Mutating a nanobody against a Methanomicrobiales nucleotidyltransferase

The starting design is a 115-residue nanobody: EVQLVESGGGLVQAGESLRLSCAASGSNRSFNYTGWYRQPPGKQREGVAAIFASGRTQYAESVKGRFAISKANAKNTVYLQMNSLRPEDTAVYYCKVRAGSLSYWGQGTQVTVSS

Its target is a nucleotidyltransferase from Methanomicrobiales, possibly a single domain: MVGPRTVQEHKRRLESELQVFVDHWSRDPSIKKIILFGSVARGDVHRSSDLDLIIIQETDKKFLSRLEPFYRDARIAMDILVYTPEEFAAMMEGVFLKNALRDGVVIYEAGTGKRRKQMAETSGA

Residues are numbered sequentially along each chain, not by an antibody scheme. All structures and changes in binding are computed, and none has been checked by measurement.

The nanobody sits across a target helix and a neighboring strand. In CDR1, Asn32 and Tyr33 lie against the helix at Tyr71, with Tyr33 also touching Leu67. The binder's Tyr33, Tyr37, Lys96 and Arg98 make polar contacts with the helix's Glu68. In CDR2, Phe52, Ser54 and Arg56 surround the strand's Asp79, while Gln58 rests against target Phe63. Each mutant is made from, and compared with, the best design so far, called the incumbent.

Mutant 1. Changing Tyr33 to Val gives a large predicted loss. The tyrosine covers target Leu67 and Tyr71 and hydrogen-bonds to Glu68, whereas the mutant has no reliable modelled pose. Valine probably lacks the reach and flat surface needed here.

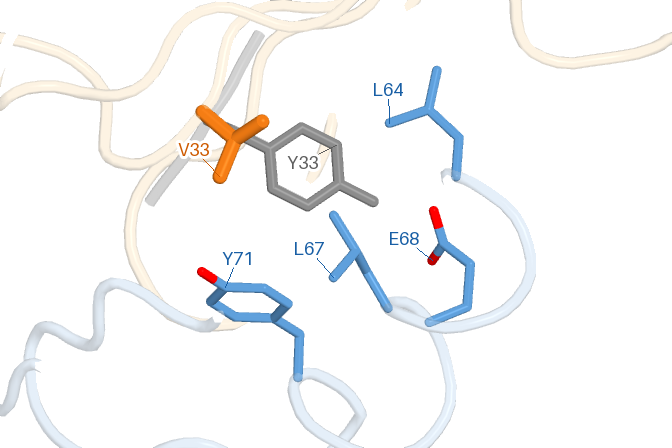
Tyr33 to Val beside target Leu67, Glu68 and Tyr71, with the old side chain gray, the new one orange and target residues blue. Dashes in these pictures mark polar contacts in a single prediction; the discussion ignores those that don't recur across predictions.

Mutant 2. Asn32 to Ser with Ser101 to Asp is computed to be strongly unfavorable. Asn32 touches target Tyr71, and Ser101 in CDR3 shares a backbone hydrogen bond with target Ala74. The mutant cannot be placed with confidence, and either the shorter side chain or the added charge could be responsible.

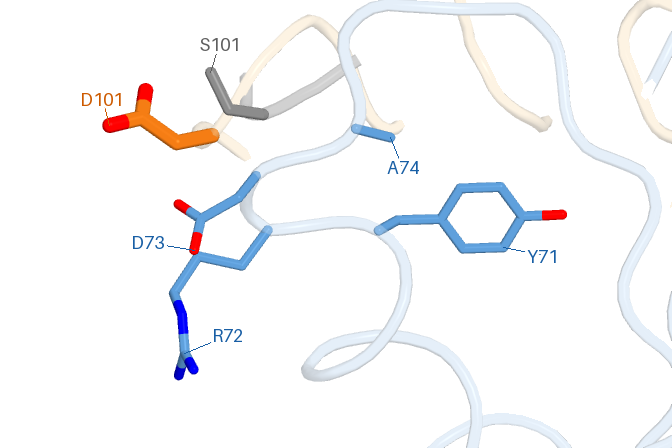
Ser101 to Asp near target Tyr71, Arg72, Asp73 and Ala74.

Mutant 3. Ser54 to Asn with Gln58 to Val is predicted to weaken binding greatly, leaving the docking uncertain. Serine's small hydroxyl bonds to target Asp79, and glutamine reaches target Phe63. Asparagine may fit the first site poorly, or valine may fall short of the second.

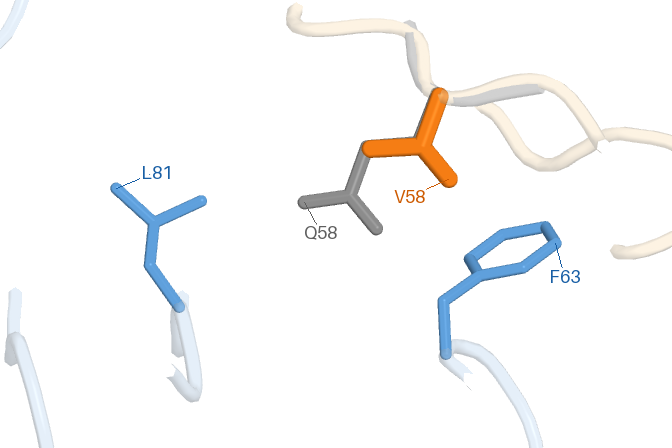
Gln58 to Val, laid onto the earlier pose, with target Phe63 and Leu81.

Mutant 4. For Gln58 to Asn alone, the predicted effect is negative. Asparagine still touches target Phe63, and the binder's Ala50 now meets target Leu64, but its Phe52 loses contact with Asp79. A shorter polar side chain seems to shift CDR2 without serving this hydrophobic patch any better.

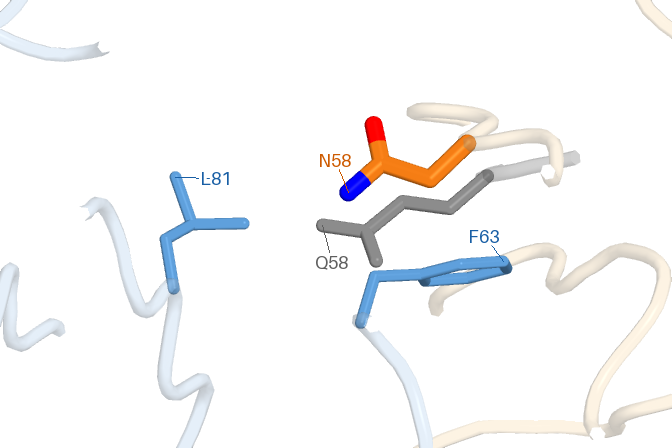
Gln58 to Asn beside target Phe63 and Leu81.

Mutant 5. Phe52 to Met with Ser54 to Asp brings a large predicted loss and no dependable pose. The pair removes a ring that spans target Leu67 and Asp79, and replaces a hydrogen-bond donor to Asp79 with a like charge. Repulsion is plausible, although the two effects cannot be separated.

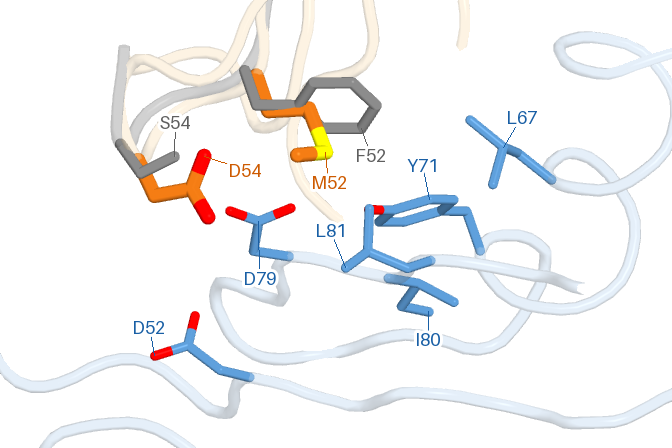
Phe52 to Met and Ser54 to Asp, laid onto the earlier pose, near target Leu67, Tyr71 and Asp79.

Mutant 6. Gln58 to Leu with Arg98 to Gln gives a predicted gain. Leucine keeps target Phe63 and adds Leu81, a natural match of nonpolar surfaces. Gln98 stays against target Tyr71 but gives up arginine's salt bridge to Glu68, and the binder's Tyr33 loses its hydrogen bond there too. Elsewhere, binder Ala50 and Ser101 pick up target Leu64 and Arg72, respectively. Better packing may outweigh the polar losses, though neither mutation is tested alone. Both pass into the new incumbent.

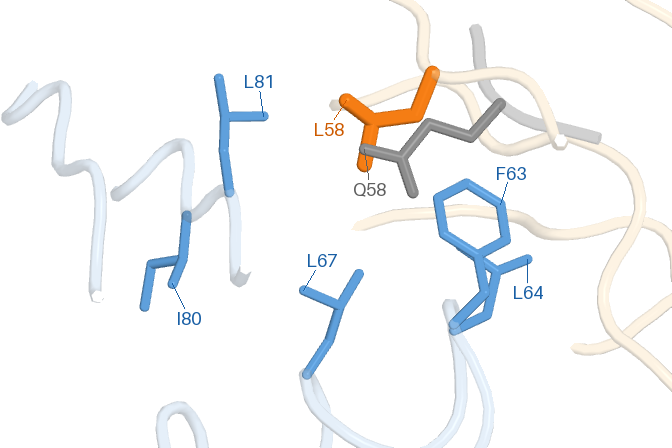
Gln58 to Leu among target Phe63, Leu64, Leu67 and Leu81.

Mutant 7. Combining Arg56 to Ile with Gln98 to Arg has a strongly negative predicted effect, and no convincing complex emerges. In the incumbent, Arg56 forms salt bridges with target Asp52 and Asp79 and lies along target Phe37 and Leu81. Isoleucine cannot pair with acids, making it the likelier cause, but the arginine restored beside target Tyr71 may contribute.

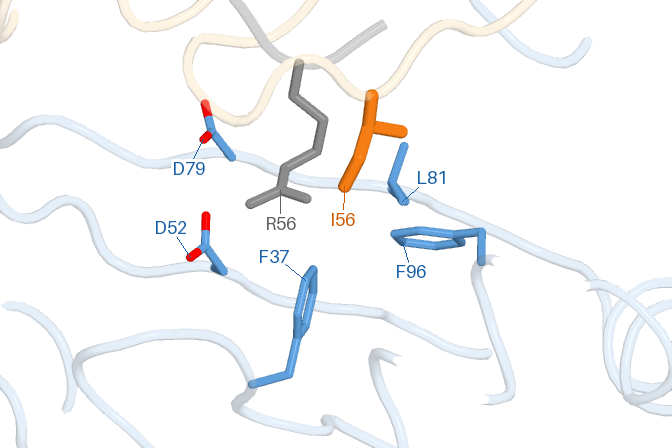
Arg56 to Ile near target Phe37, Asp52, Asp79 and Leu81.

Mutant 8. Phe52 to Gln is computed to be highly unfavorable. Glutamine still touches target Asp79 and adds hydrogen bonds to Tyr71 and the Ile80 backbone, but it abandons Leu67. The new bonds apparently do not repay the loss of a broad hydrophobic ring.

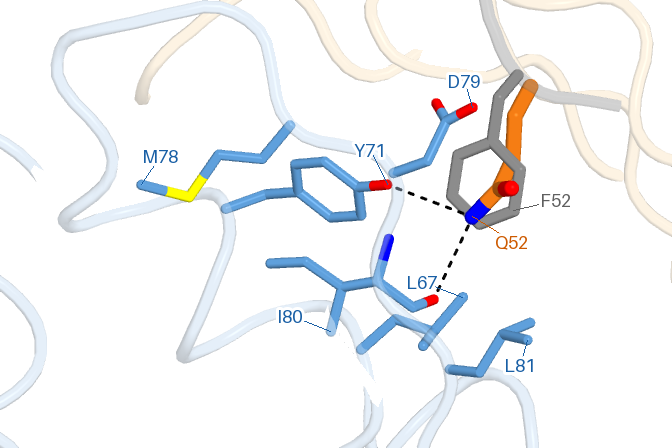
Phe52 to Gln among target Leu67, Tyr71, Asp79 and Ile80.

Mutant 9. Gly35 to Arg with Ser103 to Glu is predicted to weaken binding sharply, and the pose becomes unreliable. Gly35 in CDR1 has no steady target contact, but may leave no room for arginine. Ser103 in CDR3 hydrogen-bonds to target Glu68, which could repel a glutamate. Either might suffice.

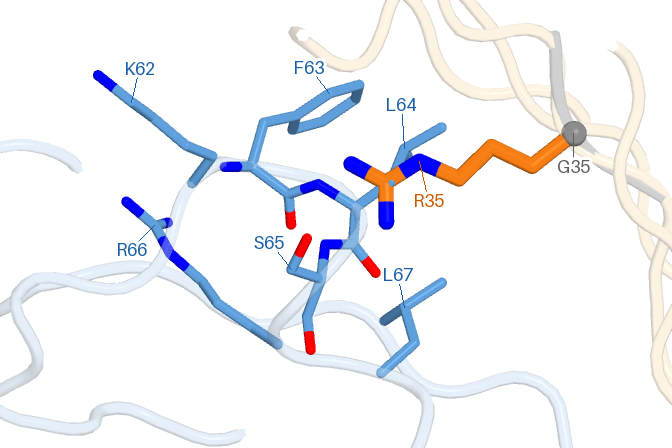
Gly35 to Arg, laid onto the earlier pose, near target Phe63, Leu64 and Leu67.

Mutant 10. Asn32 to Gln with Ser101 to Gly is predicted to strengthen binding. Glutamine keeps the contact with target Tyr71 and, being one carbon longer, also hydrogen-bonds to the backbone of Ile76 and Met78. Position 101 goes from resting against target Arg72 to merely grazing it and Tyr71. The new bonds are an attractive explanation, but glycine's flexibility may also help. The incumbent takes on both mutations.

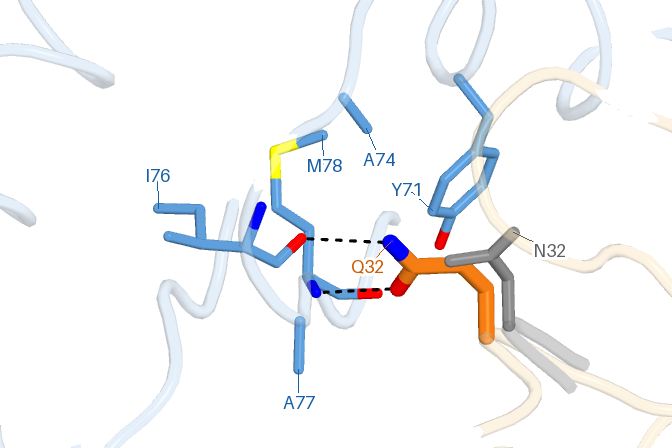
Asn32 to Gln beside target Tyr71, Ile76 and Met78.

Mutant 11. With Ala50 to Gly and Phe52 to Leu, the predicted loss is large and the placement doubtful. In CDR2, Ala50 touches target Leu64, while Phe52 covers target Leu67 and Asp79. Both mutations remove nonpolar surface, so together they may leave the interface underfilled.

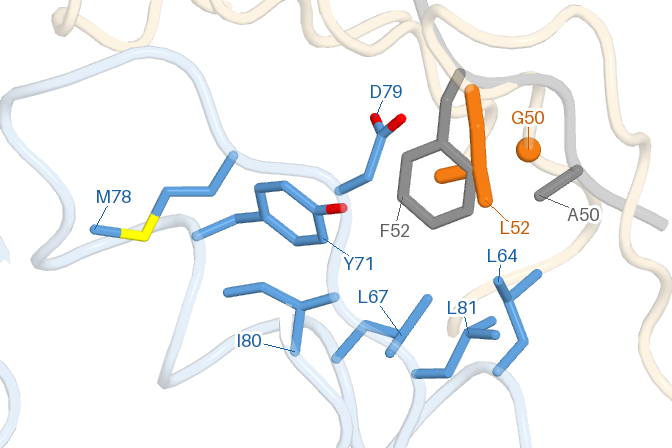
Ala50 to Gly and Phe52 to Leu near target Leu64, Leu67 and Asp79.

Mutant 12. The predicted effect of Phe52 to Thr with Gln98 to Lys is strongly negative, with no trustworthy pose. Threonine is probably too small to span target Leu67 and Asp79, in keeping with the other replacements of this ring. Lysine's charge beside target Tyr71 cannot be judged separately.

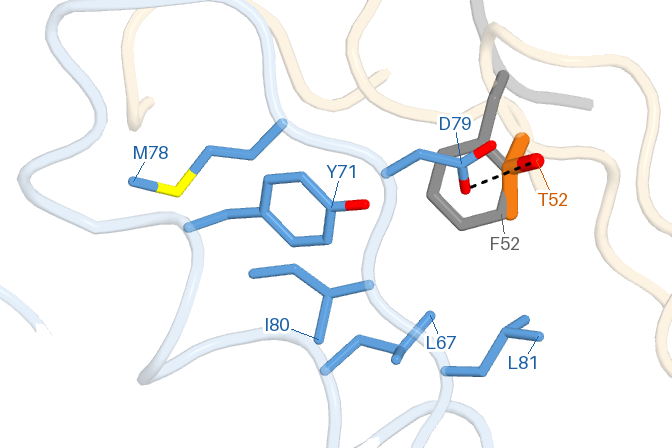
Phe52 to Thr near target Leu67, Tyr71 and Asp79.

Mutant 13. Tyr33 to Lys is computed to be very unfavorable, and the mutant finds no well-defined position. Lysine might in principle pair with target Glu68, but the incumbent's tyrosine serves by packing against Leu67 and Tyr71. Together with valine, this suggests a need for the ring itself.

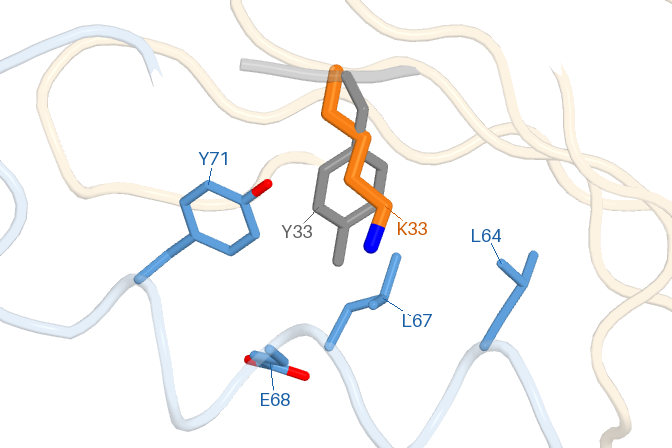
Tyr33 to Lys, laid onto the earlier pose, with target Leu67, Glu68 and Tyr71.

Mutant 14. Leu58 to Lys with Tyr59 to Ser gives a large predicted loss. Lysine keeps target Phe63 but loses Leu81, while position 59 only brushes Phe63 before and after. The binder's Arg56 loses its salt bridge to target Asp52, and its Tyr37 replaces Ser103 in bonding to target Glu68. A charge probably suits the hydrophobic patch poorly, though Tyr59 may also support the binder's fold.

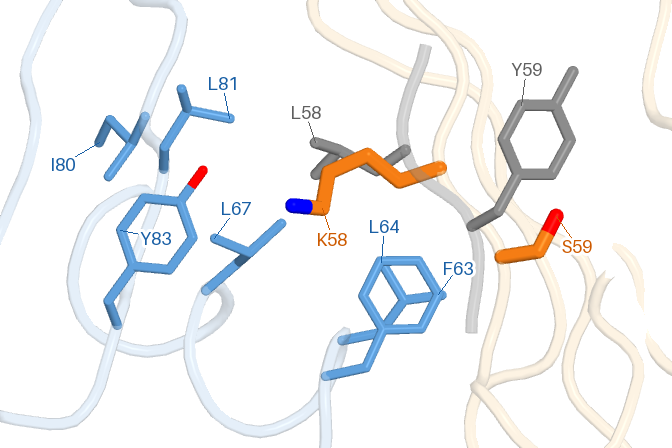
Leu58 to Lys and Tyr59 to Ser near target Phe63, Leu64 and Leu81.

Mutant 15. Leu58 to Met with Gly101 to Met is predicted to weaken binding substantially. Met58 holds target Phe63 but not Leu81, and Met101 reaches target Ala74 and Arg75. The binder's Arg56 parts from target Phe37 and Asp52, and Tyr37 again takes over Ser103's bond to target Glu68. Leucine's branched shape may matter, or the bulk at 101 may displace the binder.

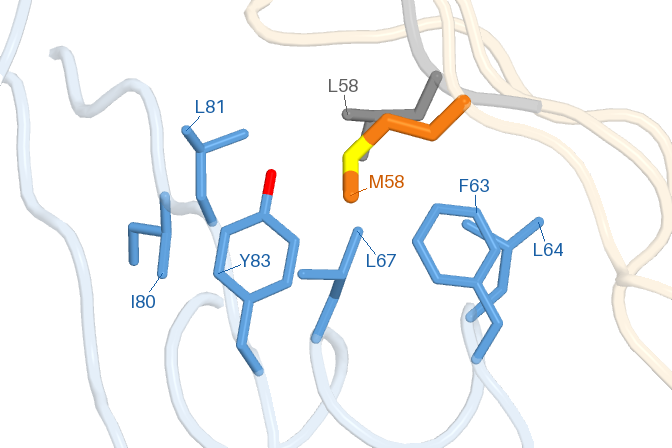
Leu58 to Met near target Phe63, Leu64 and Leu81.

Mutant 16. For Gln98 to His, the predicted effect is strongly negative. Both side chains rest against target Tyr71. The binder's Phe52 now touches that ring too, while its Gln32 loses the hydrogen bond to the target's Met78 backbone. Histidine may disturb the arrangement around Tyr71, but these modest changes do not fully explain so large a loss.

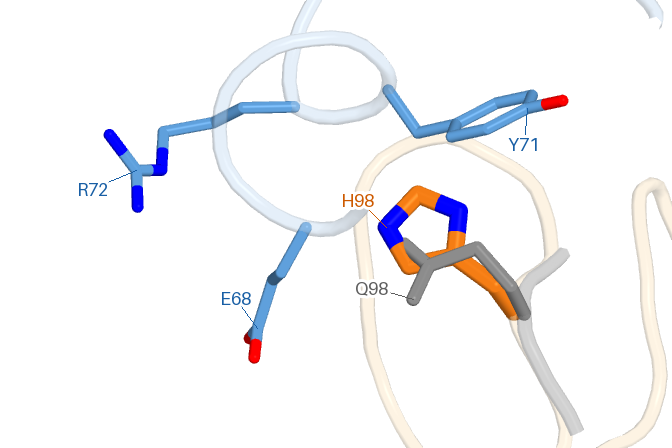
Gln98 to His beside target Glu68, Tyr71 and Arg72.

Mutant 17. Ala50 to Leu is computed to be favorable. Like alanine, leucine meets target Leu64, and its larger side chain probably fills the space better. In the framework, Tyr37 trades packing against that leucine for a hydrogen bond to its backbone, and Glu46 gains a salt bridge to target Lys62. The binder's Arg56 loses contact with target Leu81. This mutant becomes the incumbent.

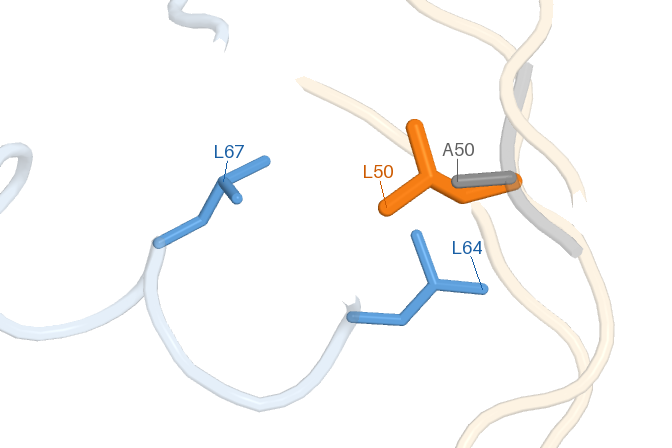
Ala50 to Leu beside target Leu64 and Leu67.

The best design overall carries Asn32 to Gln, Ala50 to Leu, Gln58 to Leu, Arg98 to Gln and Ser101 to Gly. Its interface is modelled with confidence, and its predicted gain over the start is large.

Its sequence is: EVQLVESGGGLVQAGESLRLSCAASGSNRSFQYTGWYRQPPGKQREGVALIFASGRTLYAESVKGRFAISKANAKNTVYLQMNSLRPEDTAVYYCKVQAGGLSYWGQGTQVTVSS

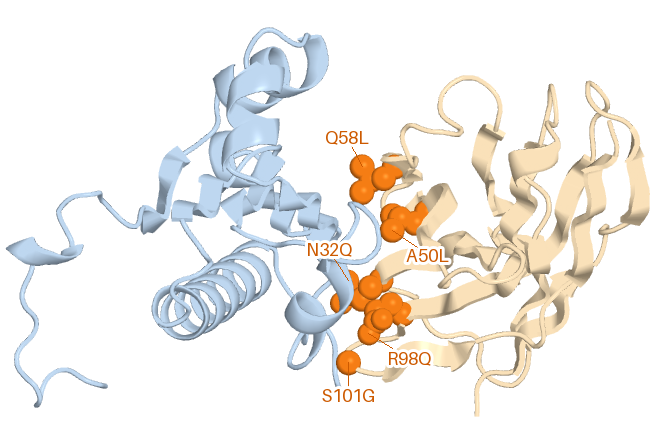
The final complex, with the target pale blue, the binder pale orange and side chains that differ from the start as orange spheres.

The predictions favor a binder that covers the target's Phe63, Leu64, Leu67 and Leu81 with closely fitting nonpolar side chains: leucines at 50 and 58, and aromatic rings at 33 and 52. Around target Tyr71 they favor glutamines at 32 and 98, the former reaching exposed target backbone, and a glycine at 101 that bonds to Tyr71 backbone to backbone. The target's acids are met by cations and small donors, with Arg56 and Ser54 serving Asp79, Arg56 also serving Asp52, and Lys96 and Ser103 serving Glu68.

The predictions argue against giving up the rings at 33 or 52, even for extra hydrogen bonds, and against asparagine at 58 or histidine at 98. Less certainly, since the evidence comes from paired mutations, they discourage acids facing the target's acids, a charge at 58, removal of Arg56, and bulky side chains at 35 or 101.